# Changing an antibody's interface with a head-tail adaptor protein

The site on this head-tail adaptor protein posed a problem of mixed chemistry. Basic and acidic side chains lay among aromatic rings and small nonpolar groups. A binder covering such a surface has to fit its shape while compensating the charges it shields from water.

Target sequence: MDAGKLDTRVEVRRLTKTADTYGGYTSTTATASTIWAYKRETSGDISQENGKRRRELDIELIVRQKTADTILNTDLLKIENVSGEYRINGKFESDYKYFTTIKATKID

Starting antibody Fv: VH: EVQLVESGGGLVQPGGSLRLSCAASGYTFSDAAINWVRQAPGKGLEWVGWISPSLGTATYAADFKRRFTFSLDTSKSTAYLQMNSLRAEDTAVYYCAKEASPGSSSRGSMDVWGQGTLVTVSS VL: DIQMTQSPSSLSASVGDRVTITCSASQDIWFLLNWYQQKPGKAPKVLIYFADNLASGVPSRFSGSGSGTDFTLTISSLQPEDFATYYCQQYDDPPYTFGQGTKVEIK

Predicted complex (target, then binder):
């Protein structure tokens, strides 16, 4: 991994429960962590009507393995200077030793 | 040129409140996060937190989380630090600092700093 | 929180000396470390980012090295204008903590 390749800042957002004043709970999304990643767009053939939309919606984030271990599959990702939020599809072994590829899809 | 100018420091009594301003110029304000860093007299640098215009959220060091609030006014290219329930140990020079802009390999560093504004908390 | 420990807290050296300052992180931060210089009465300025990259306009006598938990700032030939306090800062995980600082005094 080239120096400076991890140049994309990502906010990890996590659903939490907070006690309300009435003895119940409210569910809120809060920042769980802020991490550094290498962002690359998923490559593929644009042969289907949704191909362009899929390329724009699907991304890969390459992070250090220790960083990936702190991220829950139910967390949402907000990428700095990129509109929208992403849901995590899964974590996979990266081409790079000690790195993890997180595959994510933009939420409509 | 890129400049940050802090203002709003001064003398305040314990338990009081103060709002600091950080006026930014010379770059696109929404591109880069603003960090707040303080330095008590004769002491080292202490990271207070940062606010990101693009993420819309702020992060605070634990000691400040309940008493300090960051905000932005993008129409004035200005960041604010609201300090409440001030204590004598909050006496410090407060700096705002701009994170390096997107696309820079130095992203994550604070590349431009203001000159600081002194907050004194005493009776 | 990631603790950053600098050593020494202060040192005195002569013009022309090689000066070495160390910074240790309480956990692996990879290369996510900056070095700042602060002269008396002035705001800090960045010297080095990503552990070993010189910031724009910084003299080549400054260099950084290290990864993981142990990092070093070196001034190869100390100049009179290098009288300052030096701080490391990790930017791996918030809060983005600073070391305690190392004051460099010219004999």
């Amino acid at each position: 991994m080239d120096a400076g390749k991890l140049d994309t800042r990502v906010e990890v957002r996590r659903l939490t429960k907070t006690a309300d004043t009435y003895g119940g709970y409210t569910s809120t999304t809060a920042t769980a962590s802020t991490i550094w990643a290498y962002k690359r767009e998923t490559s593929g053939d644009i042969s289907q009507e949704n191909g362009k939309r899929r390329r724009e919606l699907d991304i890969e984030l390459i992070v250090r393995q220790k960083t990936a271990d702190t991220i829950l599959n139910t967390d949402l990702l907000k990428i700095e200077n990129v509109s929208g939020e992403y849901r995590i599809n899964g974590k996979f072994e990266s081409d790079y030793k000690y790195f993890t590829t997180i595959k994510a899809t933009k939420i409509d | 040129e890129v400049q940050l100018v802090e203002s709003g420091g001064g003398l305040v009594q314990p338990g009081g409140s103060l709002r600091l301003s950080c006026a930014a110029s010379g770059y696109t304000f929404s591109d880069a996060a603003i960090n707040w860093v303080r330095q008590a007299p004769g002491k080292g640098l202490e990271w207070v937190g940062w606010i990101s215009p693009s993420l819309g959220t702020a992060t605070y060091a634990a000691d400040f989380k309940r008493r300090f609030t960051f905000s932005l006014d993008t129409s004035k290219s200005t960041a604010y630090l609201q300090m409440n329930s001030l204590r004598a140990e909050d006496t410090a020079v407060y700096y705002c600092a701009k994170e390096a802009s997107p696309g820079s390999s130095s992203r994550g560093s604070m590349d431009v700093w203001g000159q600081g504004t002194l907050v004194t908390v005493s009776s | 929180d990631i603790q950053m420990t600098q050593s020494p807290s202060s040192l005195s050296a002569s013009v022309g000396d090689r000066v070495t300052i160390t910074c240790s992180a309480s956990q692996d931060i990879w290369f996510l470390l900056n070095w700042y210089q602060q002269k008396p009465g002035k705001a800090p300025k960045v010297l080095i980012y990503f552990a070993d990259n010189l910031a724009s306009g910084v003299p080549s006598r400054f260099s950084g090295s290290g990864s993981g938990t142990d990092f070093t700032l070196t001034i190869s030939s100390l100049q009179p204008e290098d009288f300052a306090t030096y701080y490391c800062q990790q930017y791996d995980d918030p809060p983005y903590t600073f070391g305690q600082g190392t004051k460099v005094e010219i004999k």

All structures and outcomes here were computed from predicted interfaces, and none was measured. Numbering runs sequentially along each chain. Antibody residues are marked heavy or light, and each trial was compared with the parent, the best design up to that point.

## Trial 1: light Tyr91His

Light Tyr91, in CDR-L3, rested against target Trp36 and made a backbone hydrogen bond with it. With histidine, computed binding went up, and the change was kept.

The hydrogen bond survived, but the packing did not. Elsewhere, heavy Leu55 gained contact with target Arg9, and light Trp30 and Phe31 with target Ala3, while CDR-H2 lost hydrogen bonds. Such scattered shifts left the cause unclear.

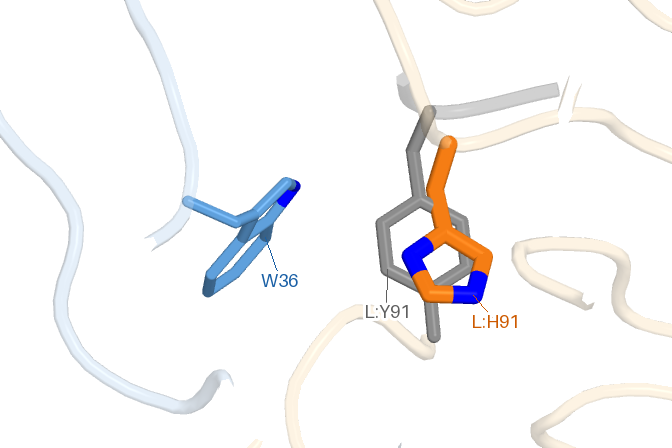
Light Tyr91His is shown beside target Trp36, with the old side chain gray, the new one orange and the target blue. Dashes in these pictures mark polar contacts in a single prediction; the text counts only contacts that most of the models share.

## Trial 2: heavy Pro102His + light Tyr96Gln

Heavy Pro102, in CDR-H3, grazed target Glu80 and Asn81, while light Tyr96, in CDR-L3, lay against target Arg9 and hydrogen-bonded to it. Predicted affinity fell, so the pair was dropped.

Heavy His102 made only faint contacts, and light Gln96 merely brushed the arginine. Losing the tyrosine's hold was a plausible cause, although the two changes were not separated.

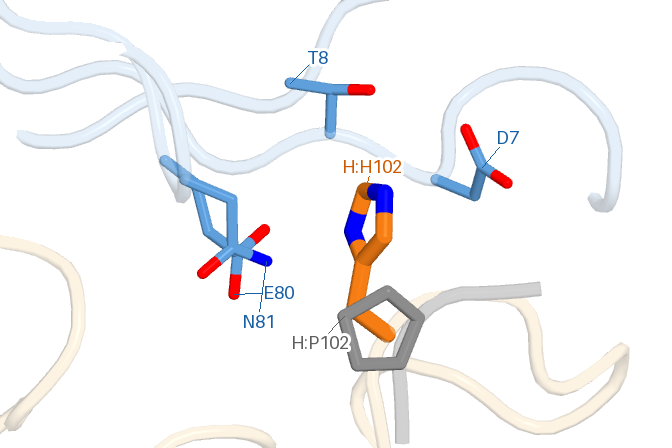
Heavy Pro102His is shown with target Asp7, Thr8, Glu80 and Asn81.

## Trial 3: heavy Glu99Arg

Heavy Glu99, in CDR-H3, formed a salt bridge with target Arg9 but also sat near the like charge of target Glu80. Computed binding went down sharply, and the parent stayed.

The new arginine could not be placed reliably. Reversing the charge probably turned attraction to target Arg9 into repulsion, outweighing any relief near the target glutamate.

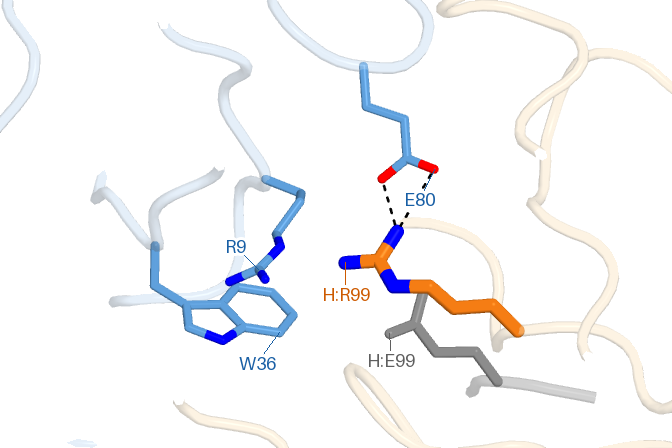
Heavy Glu99Arg appears with target Arg9, Trp36 and Glu80.

## Trial 4: heavy Leu55Phe + light Pro94Phe

Heavy Leu55, in CDR-H2, leaned on target Arg9, Lys78 and Glu80. Light Pro94, in CDR-L3, scarcely reached target Thr34. Predicted affinity rose, and both changes entered the parent.

Heavy Phe55 kept the leucine's partners and added target Val10, Glu11 and Ile79, while light Phe94 settled against target Arg9 and Thr34. Heavy Ser54 and Thr57 regained hydrogen bonds to target Asn81 and Glu11, respectively. The broad rings likely covered these strands better, since even charged side chains offer hydrocarbon stems to pack against. Neither change could be credited alone.

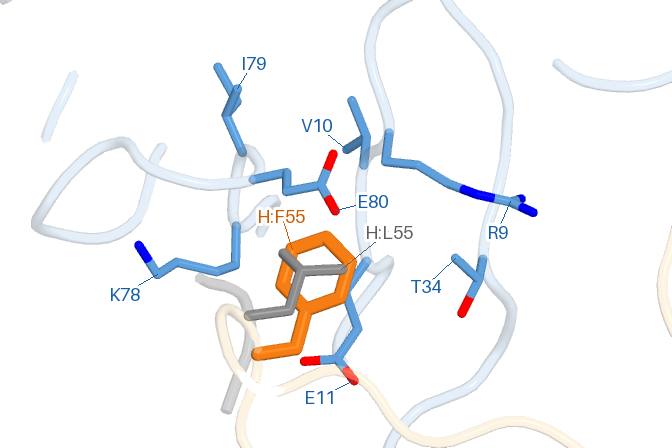
Heavy Leu55Phe is shown with target Arg9, Val10, Glu11, Thr34, Lys78, Ile79 and Glu80.

## Trial 5: heavy Pro102Ile

Heavy Pro102 still made only glancing contact with target Glu80 and Asn81. Isoleucine was predicted to diminish binding and was not kept.

It skimmed target Asp7 and Glu80, and heavy Arg107 lost its packing against target Trp36. Proline restricts the backbone, so it may have served mainly to shape CDR-H3.

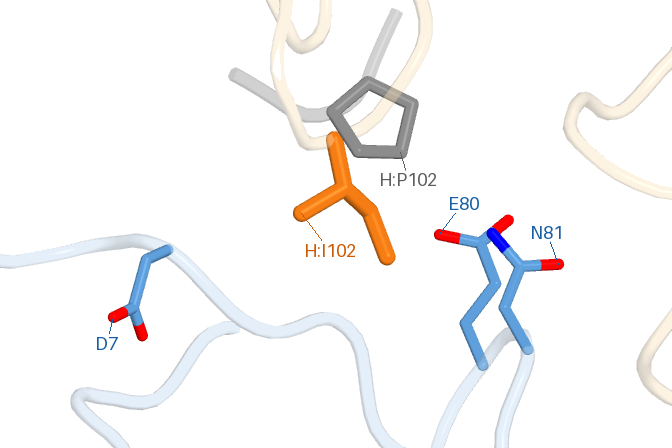
Heavy Pro102Ile is drawn with target Asp7, Glu80 and Asn81.

## Trial 6: light Asp28Asn + light Phe50Leu

Light Asp28, in CDR-L1, formed a salt bridge with target Arg64 and backbone hydrogen bonds with target Arg64 and Lys66. Light Phe50, in CDR-L2, covered target Ala3 and Gly4 in a helix. Predicted affinity fell steeply, and both changes were discarded.

Neither new residue had a dependable modelled position. Losing the charge, the flat ring or both could have been responsible.

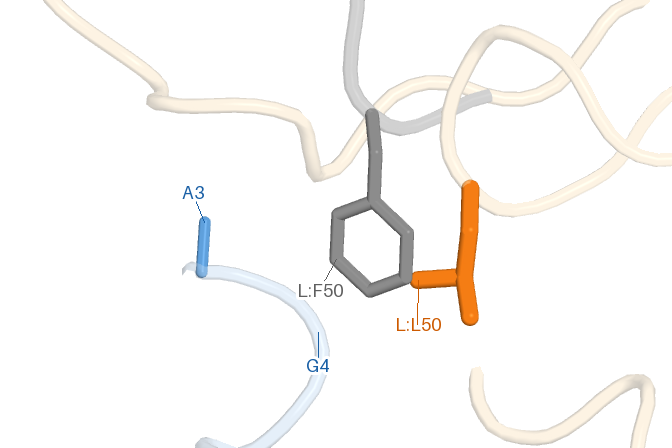
Light Phe50Leu is shown beside target Ala3 and Gly4.

## Trial 7: heavy Thr57His

Heavy Thr57, in CDR-H2, touched target Glu11 and hydrogen-bonded to it. Histidine sent computed binding far down, so threonine remained.

Yet histidine preserved both interactions and added a hydrogen bond to target Thr31, while heavy Arg107 gained one to the backbone of target Gly4. These contacts did not explain the loss, a reminder that extra hydrogen bonds need not improve a design.

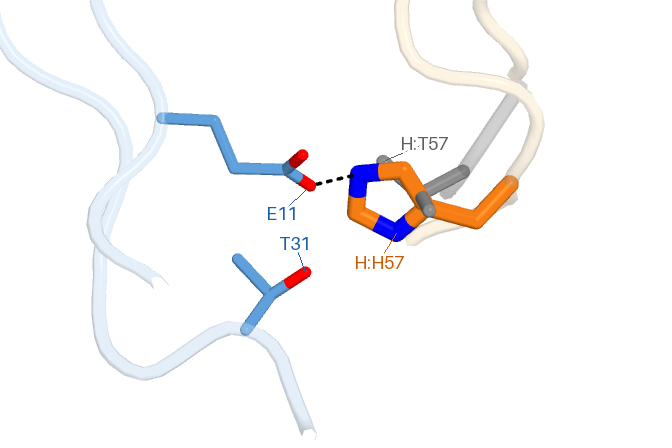
Heavy Thr57His appears with target Glu11 and Thr31.

## Trial 8: light Asp93Glu

Light Asp93, in CDR-L3, had no consistent contact with the target. Glutamate was predicted to boost binding and was carried forward.

It formed a salt bridge with target Lys66. Glutamate has the same charge as aspartate but is one methylene longer, so the benefit probably came from reach.

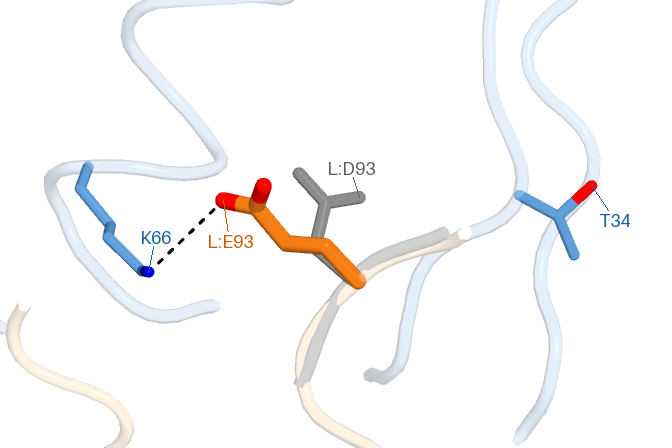
Light Asp93Glu is shown with target Thr34 and Lys66.

## Trial 9: heavy Pro102Ile

In the updated parent, heavy Pro102 again only brushed target Glu80 and Asn81. Predicted affinity fell with isoleucine, and proline was retained.

This time isoleucine did pack against target Glu80. That the closer contact did not help supported the idea that loop shape mattered more here.

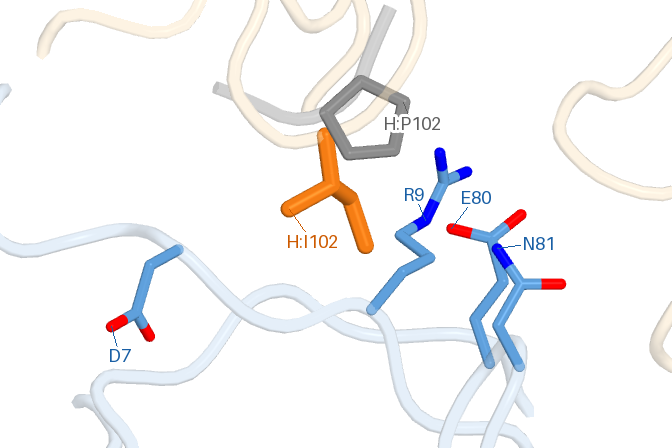
Heavy Pro102Ile is drawn with target Asp7, Arg9, Glu80 and Asn81.

## Trial 10: light Ile29Lys

Light Ile29, in CDR-L1, made marginal contact with target Arg64. With lysine, computed binding was essentially unchanged, and the parent stayed.

The new positive charge lay near target Lys66 without evident cost. Perhaps the flexible side chains and surrounding water softened the repulsion.

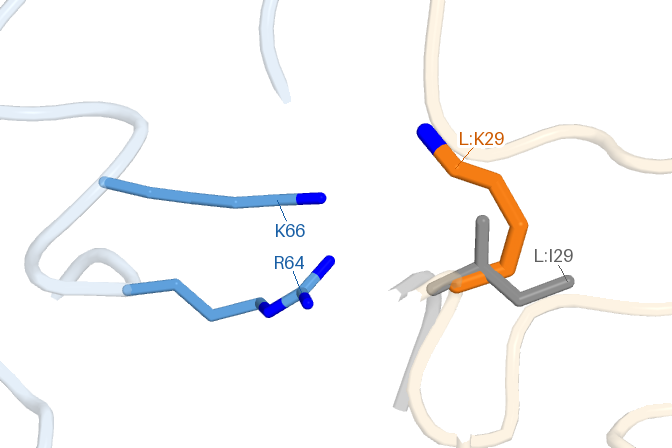
Light Ile29Lys appears beside target Arg64 and Lys66.

## Trial 11: light Glu93Gly

Light Glu93 held the salt bridge to target Lys66. Computed binding went down with glycine, which was rejected.

The position lost steady contact with the target, while the heavy chain gained some contacts and shed others. The missing bridge was the simplest explanation, although glycine might also have loosened the loop.

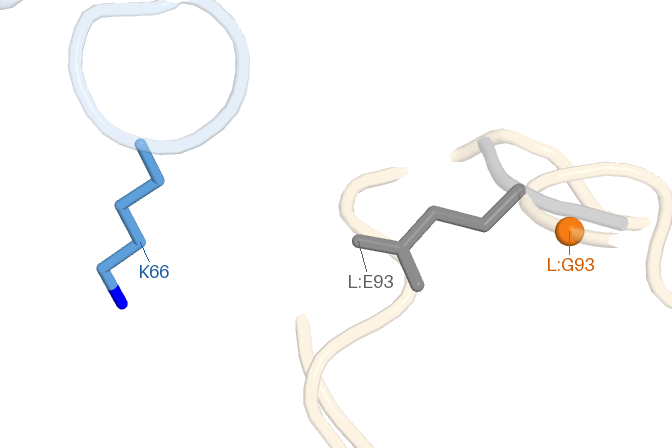
Light Glu93Gly is shown with target Lys66.

## Trial 12: light Glu93Asn

Light Glu93, still paired with target Lys66, was next replaced by a neutral amide. The change was predicted to diminish binding, so glutamate stayed.

Asparagine found no lasting partner, and contacts shifted elsewhere, including around heavy Arg107. Together with aspartate and glycine, it suggested that this position needed both negative charge and length.

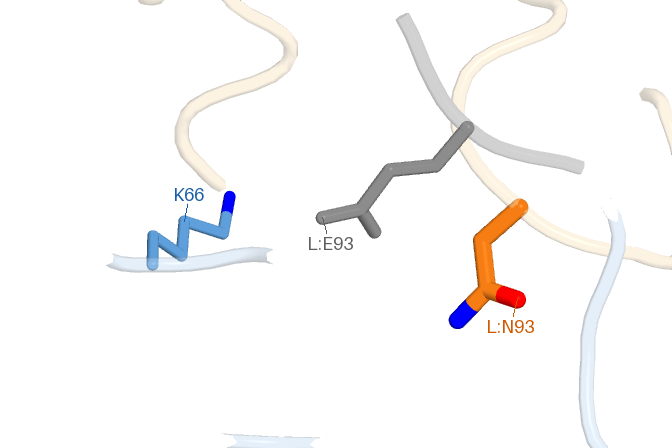
Light Glu93Asn is drawn with target Lys66.

## Trial 13: light His91Phe

Light His91 made a backbone hydrogen bond with target Trp36. Predicted affinity held about level with phenylalanine, and histidine remained in the parent.

Phenylalanine kept the bond and restored packing against the tryptophan, which apparently added little. The original tyrosine had packed there too, so its hydroxyl may have been the drawback, though that comparison involved a different parent.

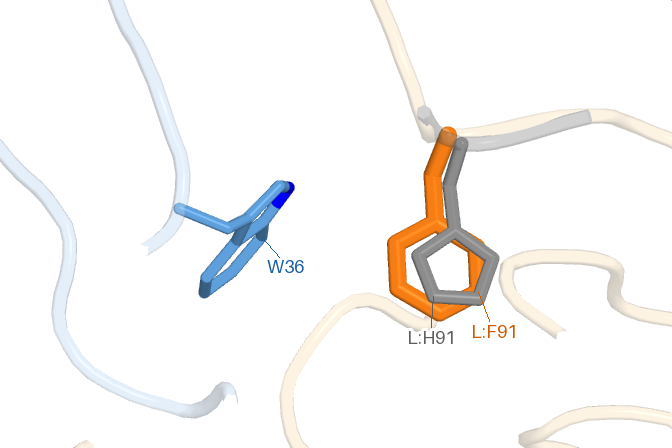
Light His91Phe appears beside target Trp36.

## Trial 14: light Asp92Gly

Light Asp92, in CDR-L3, formed salt bridges with target Arg64 and Lys66. Glycine was predicted to diminish binding greatly and was set aside.

Its placement in the model was uncertain. Either the lost carboxylate or the extra backbone freedom could have unsettled the interface.

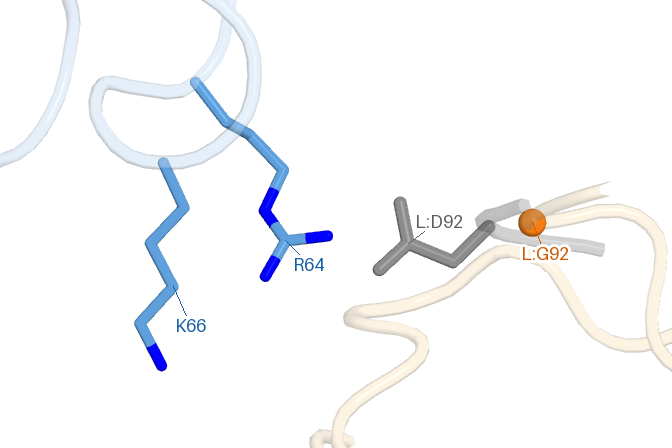
Light Asp92Gly is shown with target Arg64 and Lys66.

## Trial 15: light Asp92Asn

Light Asp92, bridging target Arg64 and Lys66, was exchanged for an uncharged residue of similar shape. Predicted affinity fell by a wide margin, and aspartate was kept.

Asparagine likewise could not be positioned with confidence. Since preserving size did not avert the loss seen with glycine, charge was probably the essential feature.

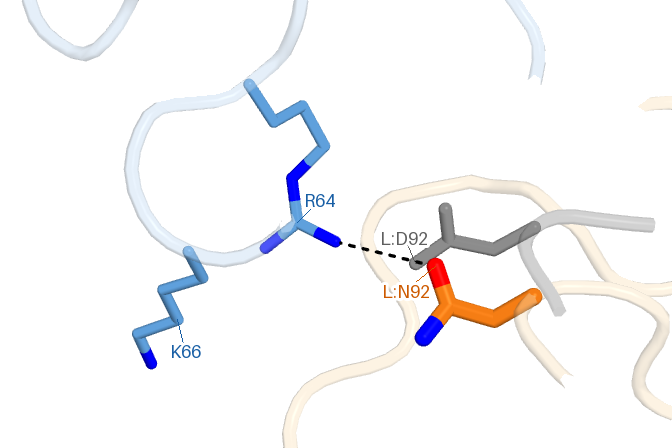
Light Asp92Asn is drawn with target Arg64 and Lys66.

## Heavy Leu55Phe + light Tyr91His + light Asp93Glu + light Pro94Phe

The best design overall combined these changes: VH: EVQLVESGGGLVQPGGSLRLSCAASGYTFSDAAINWVRQAPGKGLEWVGWISPSFGTATYAADFKRRFTFSLDTSKSTAYLQMNSLRAEDTAVYYCAKEASPGSSSRGSMDVWGQGTLVTVSS VL: DIQMTQSPSSLSASVGDRVTITCSASQDIWFLLNWYQQKPGKAPKVLIYFADNLASGVPSRFSGSGSGTDFTLTISSLQPEDFATYYCQQHDEFPYTFGQGTKVEIK

Its computed binding was far above that of the starting antibody, and its interface was predicted with moderate confidence.

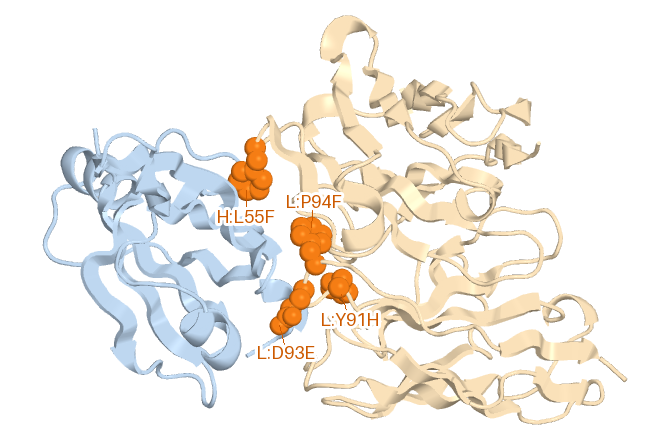
The whole final complex is shown with the target pale blue, the binder pale orange and the changed side chains as orange spheres.

## What this target wants from a binder

The predictions favored acids facing the target's basic residues: heavy Glu99 for target Arg9, light Asp92 for target Arg64 and Lys66, and the longer light Glu93 for target Lys66. They also favored phenylalanines at heavy 55 and light 94, tested only together, over the strands around target Arg9. Histidine or phenylalanine suited light 91, beside target Trp36. Heavy Trp50, heavy Arg107 and light Trp30 supplied further contacts but were never varied.

The predictions argued against reversing heavy Glu99, neutralizing light Asp92 or Glu93, and putting histidine at heavy 57 or isoleucine at heavy 102. With less certainty, because the evidence came from paired changes, they favored keeping the acid at light 28 and the aromatic side chains of light Phe50 and Tyr96.